# Antibody Fv variants against a cytochrome c domain-containing protein

The target was a cytochrome c domain-containing protein from Pseudomonadota.

Target sequence: MKRPPARAMLFVLAAGAALENAAAGDRELGEYLSTECVTCHRASGAAQGIPKITGWPEDQFIAVMNAYKDKQRDNPVMQTIAGRLEAGDIAALAAYFRTQK

Starting Fv, numbered sequentially along each chain: VH: QVQLVQSGAEVKKPGASVKVSCKAFGYTFTDHTIHWVRQAPGQGLEWVGWIQLESGYTNYAQKFQGRVTMTRDTSISTAYMELSRLRSDDTAVYYCARENHEFDGGQFLAYWGQGTMVTVSS VL: DIQMTQSPSSVSASVGDRVTIACRASQSVGDFLNWYQQRPGKAPQLLIYATDDLQSGVPSRFSGSGSGTDFTLTINSLQPEDFATYYCQQDLRASYTFGGGTKLEIK

Structure prediction before any mutation:
């Protein structure tokens, strides 16, 4: 799958009146990417052992996703999902989910 | 109720191999991961690795890479850890443990086997 | 690997005392920090997961705190059954390393 680098693309999109919102540009890509995540990681998922991923600090979110990508966490579904994502995608998702409730 | 039952104590000579078993009860074996943790006499806990029981995919601590092999037999709900080229400093109690997650709830080790003493001496 | 350093390595205390045990990670582990209790001759038992969540059946005199690299286990009003060795463990990523342990002895 080909997509523009989240950082370069979002900074260009936010260059106008929203320069102080470079994270908002990342959050827009993150929101787009998040649609597959929320199928499982919804508020009711905790009853099924699926963790709530909203509100995490960005660095913690990125560290967990990279651990799945490196096969250093043991869930095969999350390993597959993380394996499809590039570093820019993971950063964008982290920015998006940090702002969610 | 979740229970992990390990094979009995082993005495081995340096250079040999040992294979410890861990039979699981009370849950769907292939839905989970088994971790192996060892403890030398009077020492702390040392993580050895894990095996995903459905896929057979493994992750080993670097210290054990090349000497440890983790396998399972899903037909009898049993996980195995084999350690080769044994040295005296491999003398330890070897525990199997299961994480407490149903999809991706955590990696903490809530259920432990009783331990298997492996003694390596000439 | 993420190194986990516990301090102190041992502590002497009396029944009724408040005891704290520290755990430091060599890099941030977020809140992915667990505590285990091990009594002599027994397998370890999970005490606390996710920094501050008590495992079912664990008395409320146990509590955990911290984040990132610095974590603390606190036992309020120490009881005779609490004399054991305590281990922290990070479970962010493999290797899922343990601290060196803290032995809590009766004074």
């Amino acid at each position: 799958m080909k997509r523009p680098p989240a950082r370069a693309m979002l900074f260009v999109l936010a260059a106008g009146a929203a320069l102080e919102n470079a994270a908002a540009g990342d959050r827009e890509l993150g929101e787009y990417l998040s649609t597959e995540c929320v199928t499982c990681h919804r508020a009711s998922g905790a009853a099924q052992g699926i963790p709530k991923i909203t509100g995490w600090p960005e660095d913690q979110f990125i560290a967990v996703m990279n651990a799945y990508k490196d096969k250093q966490r043991d869930n095969p579904v999350m390993q597959t999902i993380a394996g499809r994502l590039e570093a820019g995608d993971i950063a964008a998702l982290a920015a998006y989910f940090r702002t969610q409730k | 109720q979740v229970q992990l039952v390990q094979s009995g104590a082993e005495v081995k000579k340096p250079g040999a191999s040992v294979k410890v078993s861990c039979k699981a009860f009370g849950y769907t074996f292939t839905d989970h991961t088994i971790h192996w943790v060892r403890q030398a006499p009077g020492q702390g806990l040392e993580w050895v690795g894990w095996i995903q029981l459905e896929s057979g995919y493994t992750n080993y601590a670097q210290k054990f890479q090349g000497r440890v092999t983790m396998t399972r037999d899903t037909s009898i709900s049993t996980a195995y850890m084999e350690l080769s080229r044994l040295r005296s400093d491999d003398t330890a109690v070897y525990y199997c443990a299961r994480e407490n997650h149903e999809f991706d709830g955590g990696q903490f080790l809530a259920y432990w086997g009783q331990g298997t003493m492996v003694t390596v001496s000439s | 690997d993420i190194q986990m350093t516990q301090s102190p390595s041992s502590v002497s205390a009396s029944v009724g005392d408040r005891v704290t045990i520290a755990c430091r990670a060599s890099q941030s582990v977020g809140d992915f920090l667990n505590w285990y209790q091990q009594r002599p001759g027994k397998a370890p038992q999970l005490l606390i997961y996710a920094t501050d969540d008590l495992q079912s059946g664990v008395p409320s005199r146990f509590s955990g705190s911290g984040s990132g690299t610095d974590f603390t286990l606190t036992i309020n009003s120490l009881q005779p059954e609490d004399f054991a060795t305590y281990y922290c463990q990070q479970d962010l990523r493999a290797s899922y390393t343990f601290g060196g342990g803290t032995k809590l002895e009766i004074k």

All structures and outcomes described here were predicted computationally, and no binding was measured.

## 1. Light Gly30→Phe

Light Gly30→Phe ranked better than the starting Fv and became the working design. In CDR-L1, glycine had only grazed target Gln60, whereas phenylalanine lay against Asp59, Gln60 and Ala63 of a target helix. Covering this surface with a ring probably outweighed the losses elsewhere, which included the hydrogen bond from light Asp31 to target Gln60.

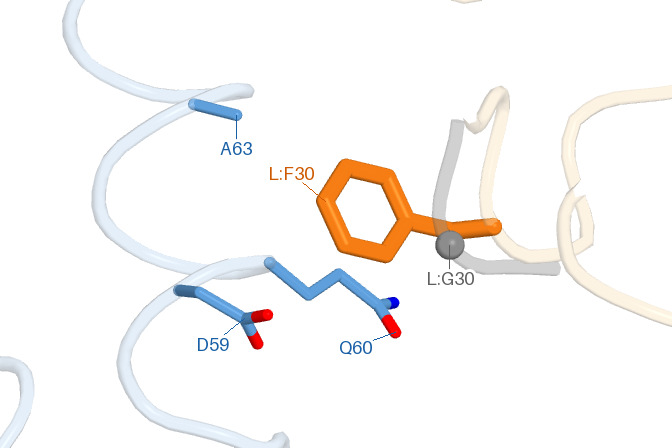
Light Gly30→Phe is shown with the old side chain in gray, the new one in orange, and target Asp59, Gln60 and Ala63 in blue. The close-ups each come from a single predicted structure, whose polar contacts are dashed; some don't hold up in repeat predictions, and the text doesn't count them.

## 2. Heavy Thr33→Asn + Gln52→Lys

Heavy Thr33→Asn + Gln52→Lys ranked far worse than the working design and was dropped. Thr33 in CDR-H1 had rested against target Asp74, while Gln52 in CDR-H2 had hydrogen-bonded to that residue's backbone and to target Gln79. The candidate could not be placed reliably on the target. Disruption of these polar contacts was a plausible cause, but the two mutations could not be separated.

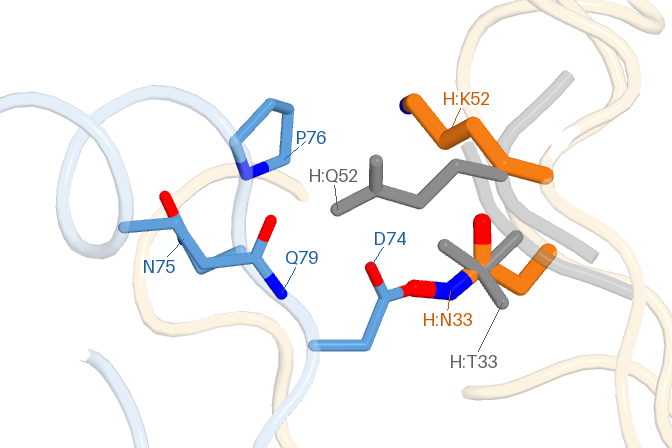
Heavy Thr33→Asn + Gln52→Lys is shown with target Asp74, Asn75, Pro76 and Gln79.

## 3. Light Arg93→Trp

With light Arg93→Trp, the Fv ranked far worse, so arginine stayed. This CDR-L3 residue had lain along target Ala67 and Gln72, but tryptophan only skimmed target Ala63 and Ala67. The rigid indole apparently could not follow the surface as the flexible arginine had.

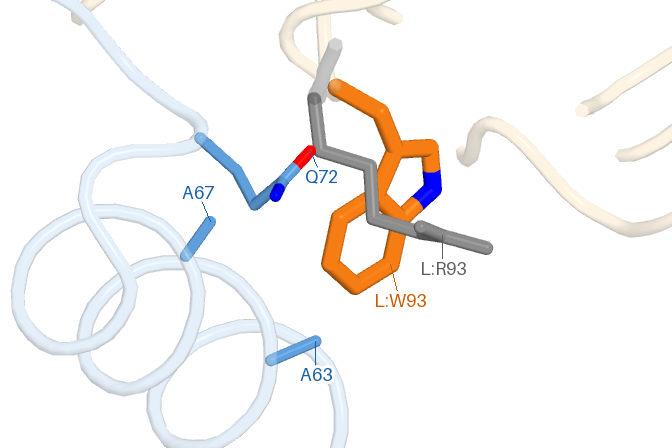
Light Arg93→Trp appears with target Ala63, Ala67 and Gln72.

## 4. Heavy Glu99→Asp

Heavy Glu99→Asp left the ranking about the same and was not adopted. Glutamate at this CDR-H3 position had made marginal contact with target Asp74, and aspartate put a negative charge near the same residue. Neither acid seemed a useful partner for the target carboxylate.

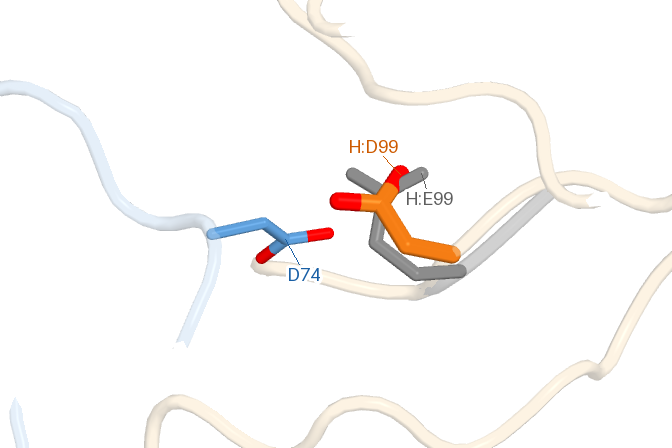
Heavy Glu99→Asp is shown with target Asp74, the old binder superimposed on the new pose.

## 5. Light Arg93→Asn

The light Arg93→Asn candidate ranked far worse and was set aside. Arginine had contacted target Ala67 and Gln72, but the mutant gave no dependable pose for comparison. The shorter, neutral amide may have lacked the reach or charge this position needed.

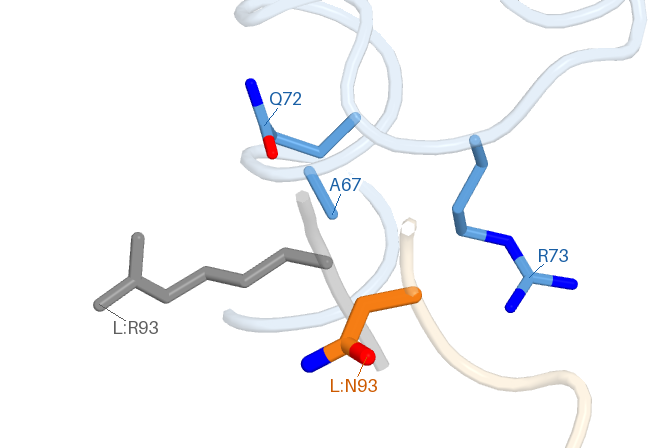
Light Arg93→Asn is drawn with target Ala67, Gln72 and Arg73.

## 6. Light Phe30→Pro + Leu92→Gln

Light Phe30→Pro + Leu92→Gln ranked far worse, leaving the working design unchanged. Phe30 had covered target Asp59, Gln60 and Ala63, and the backbone of Leu92 in CDR-L3 had hydrogen-bonded to target Arg73. The new pose was too uncertain to interpret. Proline removed the aromatic ring and may have distorted CDR-L1, although the glutamine could also have contributed.

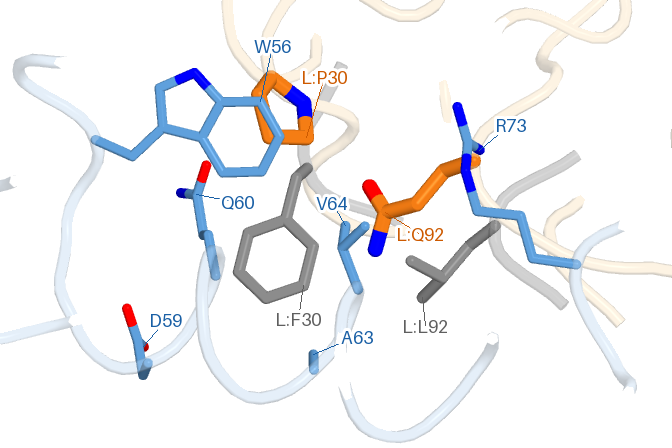
Light Phe30→Pro + Leu92→Gln is shown with target Trp56, Asp59, Gln60, Ala63, Val64 and Arg73.

## 7. Heavy Asp104→Tyr + Gln107→Lys

The CDR-H3 pair heavy Asp104→Tyr + Gln107→Lys ranked about level with the working design and was not kept. Asp104 had contacted target Pro51 and shared a backbone hydrogen bond with target Gly49, whereas tyrosine merely brushed target Pro51 and Trp56. Lys107 preserved glutamine's contact with target Arg73 and replaced a hydrogen bond to the target Asp74 backbone with a salt bridge to its side chain. It also brought positive charge close to Arg73, so gains and losses may have cancelled.

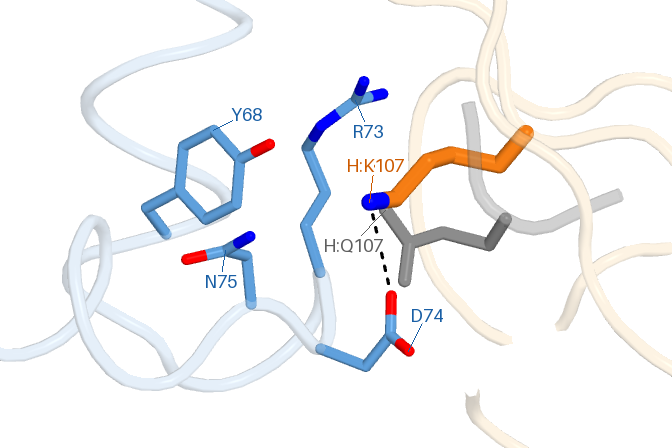
Heavy Gln107→Lys appears with target Tyr68, Arg73, Asp74 and Asn75.

## 8. Light Arg93→His

Light Arg93→His ranked worse and was not carried forward. Histidine retained the contact with target Gln72 but lost the one with Ala67. Keeping part of arginine's footprint may explain why the penalty was smaller than for tryptophan or asparagine.

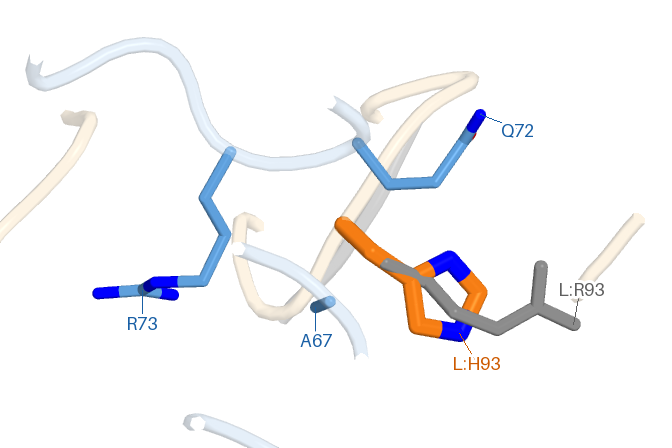
Light Arg93→His is shown with target Ala67, Gln72 and Arg73.

## 9. Heavy Glu99→Leu + Glu102→Ser

Heavy Glu99→Leu + Glu102→Ser ranked better, and both CDR-H3 mutations entered the working design. Leu99 settled against target Asp74, which glutamate had hardly reached. Ser102 gave up a backbone hydrogen bond with target Gly49 and only grazed target Pro51. Elsewhere, heavy Thr33 and Gln52 gained hydrogen bonds to the Asp74 side chain, and heavy Phe103 reached target Ala46. Removing negative charge near Asp74 plausibly helped, but neither mutation was tested alone.

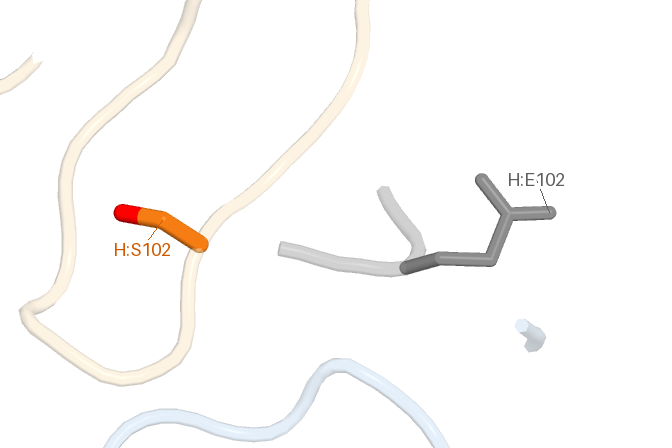
Heavy Glu102→Ser is shown with the old binder superimposed on the new pose and no target residue near enough to draw.

## 10. Heavy Trp50→His + light Phe30→Asp

Combining heavy Trp50→His + light Phe30→Asp gave a candidate that ranked far worse and was discarded. Trp50 in CDR-H2 had spanned target Gln72, Arg73 and Asp74, while histidine touched and hydrogen-bonded to Asp74 alone. Light Asp30 kept the contact with target Ala63, lost that with Gln60 and placed a like charge beside Asp59. The pose shifted, and heavy Thr33 and His35 lost their hydrogen bonds to target Asp74. Reduced aromatic coverage and charge repulsion could both have contributed.

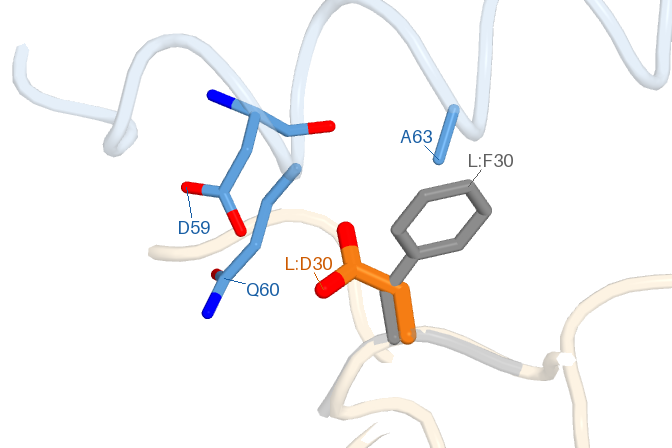
Light Phe30→Asp is drawn with target Asp59, Gln60 and Ala63, the old binder superimposed on the new pose.

## 11. Heavy Thr33→Ser

The Fv ranked better with heavy Thr33→Ser, which joined the working design. Serine kept the hydrogen bond to target Asp74 without threonine's additional packing. Light Asp91 gained a salt bridge with target Arg73, while light Leu92 lost contact with target Val64. The hydroxyl appeared to be the useful feature, and removing the methyl group may have let the target loop sit more comfortably.

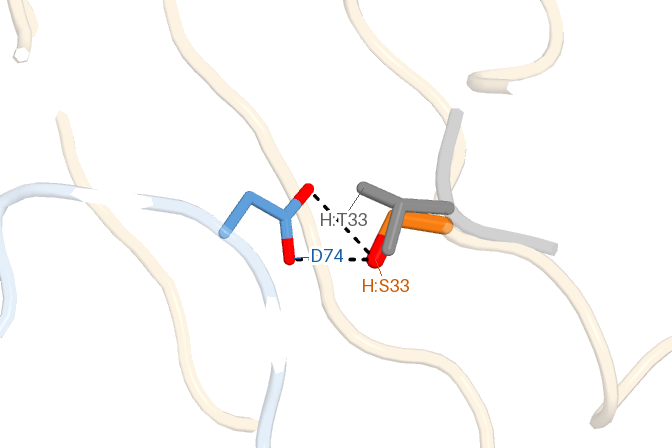
Heavy Thr33→Ser is shown with target Asp74.

## 12. Heavy Phe103→Leu

Heavy Phe103→Leu made little difference to the ranking, and phenylalanine was retained. At this CDR-H3 position, both residues contacted target Ala46 and shared a backbone hydrogen bond with target Lys52. Leucine exchanged packing against target Pro51 and Lys52 for contact with Gly49, suggesting that the site tolerated either hydrophobic shape.

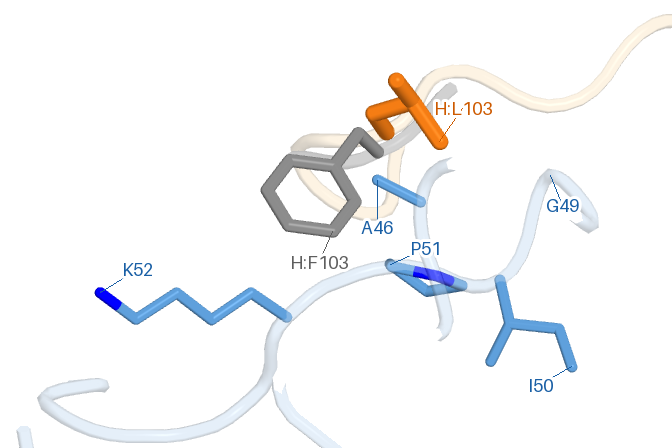
Heavy Phe103→Leu appears with target Ala46, Gly49, Ile50, Pro51 and Lys52.

## 13. Heavy Trp50→Glu + light Arg93→His

Heavy Trp50→Glu + light Arg93→His ranked far worse and was dropped. Glutamate lost tryptophan's coverage of target Gln72, Arg73 and Asp74 and set a negative charge near Asp74. Light Arg93 had contacted target Ala67 and Gln72 and, in this working design, formed a salt bridge with Asp70; histidine kept only Gln72. The histidine mutation had been less costly alone in candidate 8, so glutamate probably added to the penalty, although the backgrounds differed.

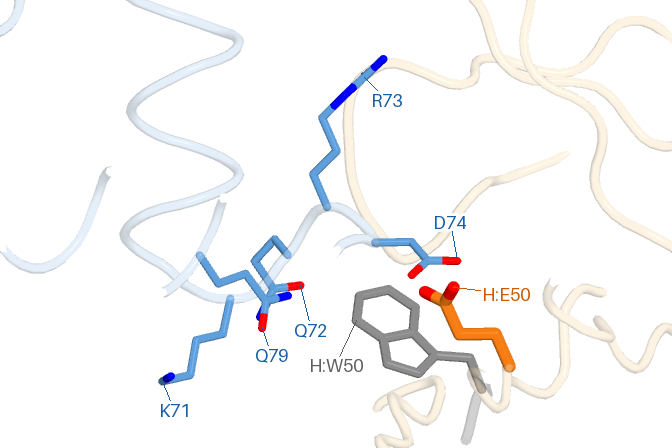
Heavy Trp50→Glu is shown with target Lys71, Gln72, Arg73, Asp74 and Gln79.

## 14. Heavy Tyr57→Trp + light Phe30→Thr

The candidate carrying heavy Tyr57→Trp + light Phe30→Thr ranked far worse and was not adopted. In CDR-H2, tryptophan leaned on target Lys71 as tyrosine had. Threonine kept target Gln60 but lost Asp59 and Ala63, and the salt bridge between light Asp91 and target Arg73 disappeared. The contacts pointed toward reduced helix coverage as a cause, without excluding a cost from the tryptophan.

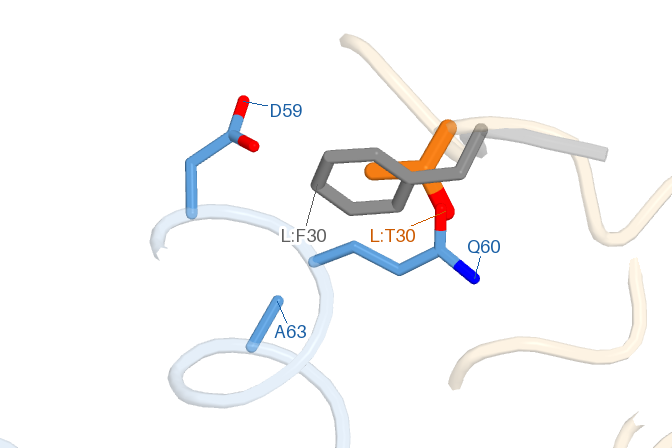
Light Phe30→Thr is drawn with target Asp59, Gln60 and Ala63.

## 15. Heavy Trp50→Asn

Heavy Trp50→Asn ranked worse, so tryptophan remained. Asparagine offered a hydrogen bond to target Asp74 in place of broad contact with Gln72, Arg73 and Asp74. Light Arg93 and Tyr96 gained hydrogen bonds to this target loop, while heavy Gln52 and Gln107 lost theirs to Asp74. The rearranged polar contacts apparently did not make up for the missing indole surface.

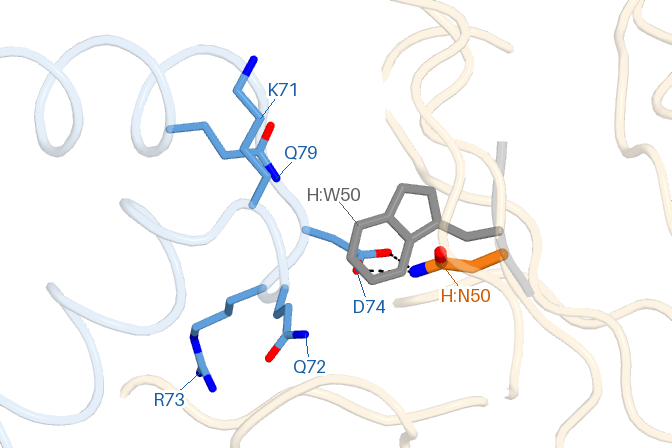
Heavy Trp50→Asn appears with target Lys71, Gln72, Arg73, Asp74 and Gln79.

## 16. Light Phe30→Thr + Asp91→Glu

Light Phe30→Thr + Asp91→Glu ranked far worse and was set aside. In CDR-L3, Glu91 preserved both the backbone hydrogen bond and the salt bridge to target Arg73. Thr30 again contacted only target Gln60, although light Leu92 picked up target Ala63 and Val64. Together with candidate 14, this suggested that losing the phenyl ring was costly, though neither candidate isolated that mutation.

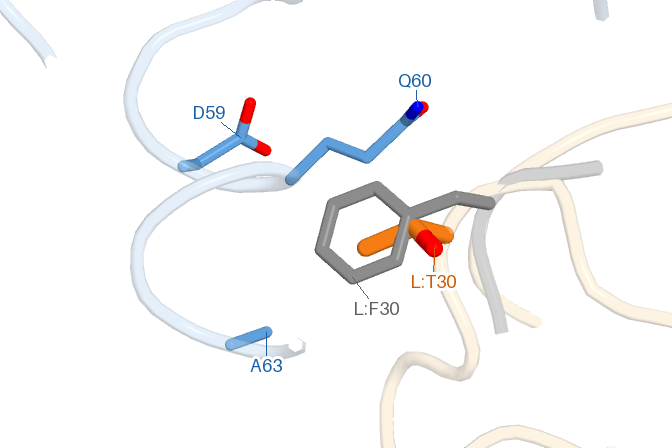
Light Phe30→Thr is shown with target Asp59, Gln60 and Ala63.

## 17. Heavy Ser33→Thr + light Arg93→Ser

With heavy Ser33→Thr + light Arg93→Ser, the Fv ranked far worse, and neither mutation was kept. Threonine maintained the hydrogen bond to target Asp74 and regained packing against it, reversing the favorable mutation of candidate 11. Light Ser93 still touched target Gln72 but lost Ala67 and the salt bridge with Asp70. Heavy Trp50 also lost contact with target Gln72 and Arg73. Given the earlier single mutations at these positions, both probably contributed.

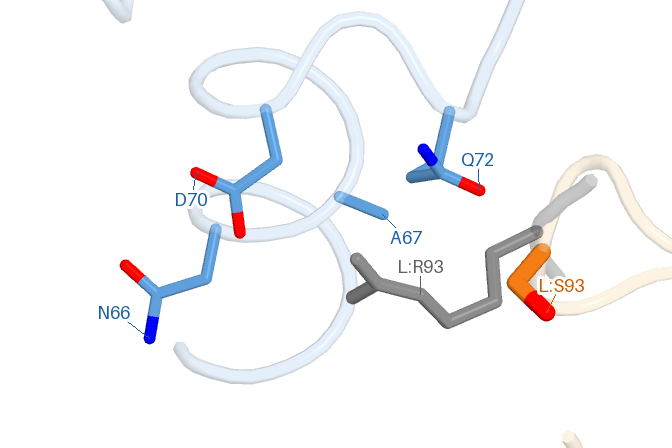
Light Arg93→Ser is drawn with target Asn66, Ala67, Asp70 and Gln72.

## Final design and predicted preferences

Candidate 11 was the best overall and ranked far better than the starting Fv, with a confidently predicted interface. It carried light Gly30→Phe and heavy Thr33→Ser + Glu99→Leu + Glu102→Ser.

Final sequence: VH: QVQLVQSGAEVKKPGASVKVSCKAFGYTFTDHSIHWVRQAPGQGLEWVGWIQLESGYTNYAQKFQGRVTMTRDTSISTAYMELSRLRSDDTAVYYCARLNHSFDGGQFLAYWGQGTMVTVSS VL: DIQMTQSPSSVSASVGDRVTIACRASQSVFDFLNWYQQRPGKAPQLLIYATDDLQSGVPSRFSGSGSGTDFTLTINSLQPEDFATYYCQQDLRASYTFGGGTKLEIK

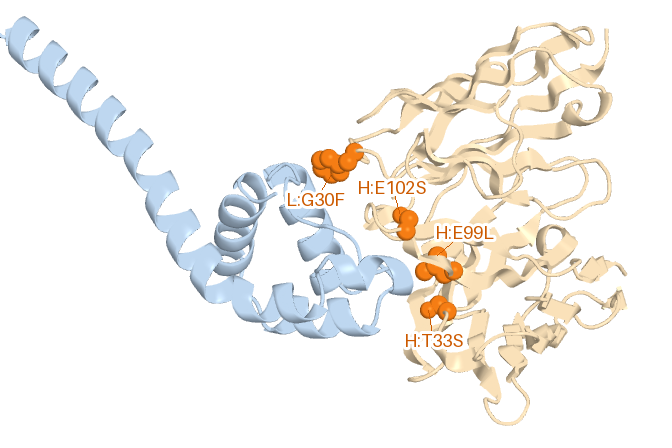
The final complex is shown with the target in pale blue, the binder in pale orange and side chains that differ from the start as orange spheres.

The predictions favored a binder that surrounded the target loop from Lys71 to Asp74 with both hydrogen bonds and broad packing. Target Asp74 was best served by neutral partners: a small hydroxyl at heavy 33, hydrogen bonds from heavy His35 and Gln52, and the large aromatic face of heavy Trp50. Leucine at heavy 99 fitted this pattern, although its benefit was seen only together with heavy Ser102.

On the light chain, the predictions favored phenylalanine at position 30, covering target Asp59, Gln60 and Ala63, and a long, positively charged arginine at 93, reaching target Ala67, Asp70 and Gln72. An acidic residue at light 91 paired with target Arg73. Heavy 103 was more permissive, accepting phenylalanine or leucine.

The rankings argued against replacing light Arg93 or shrinking heavy Trp50, even in exchange for a hydrogen bond. On the less direct evidence of paired mutations, they also disfavored small or polar replacements for light Phe30, changing heavy 33 and 52 to asparagine and lysine together, and introducing acids beside target Asp59 or Asp74.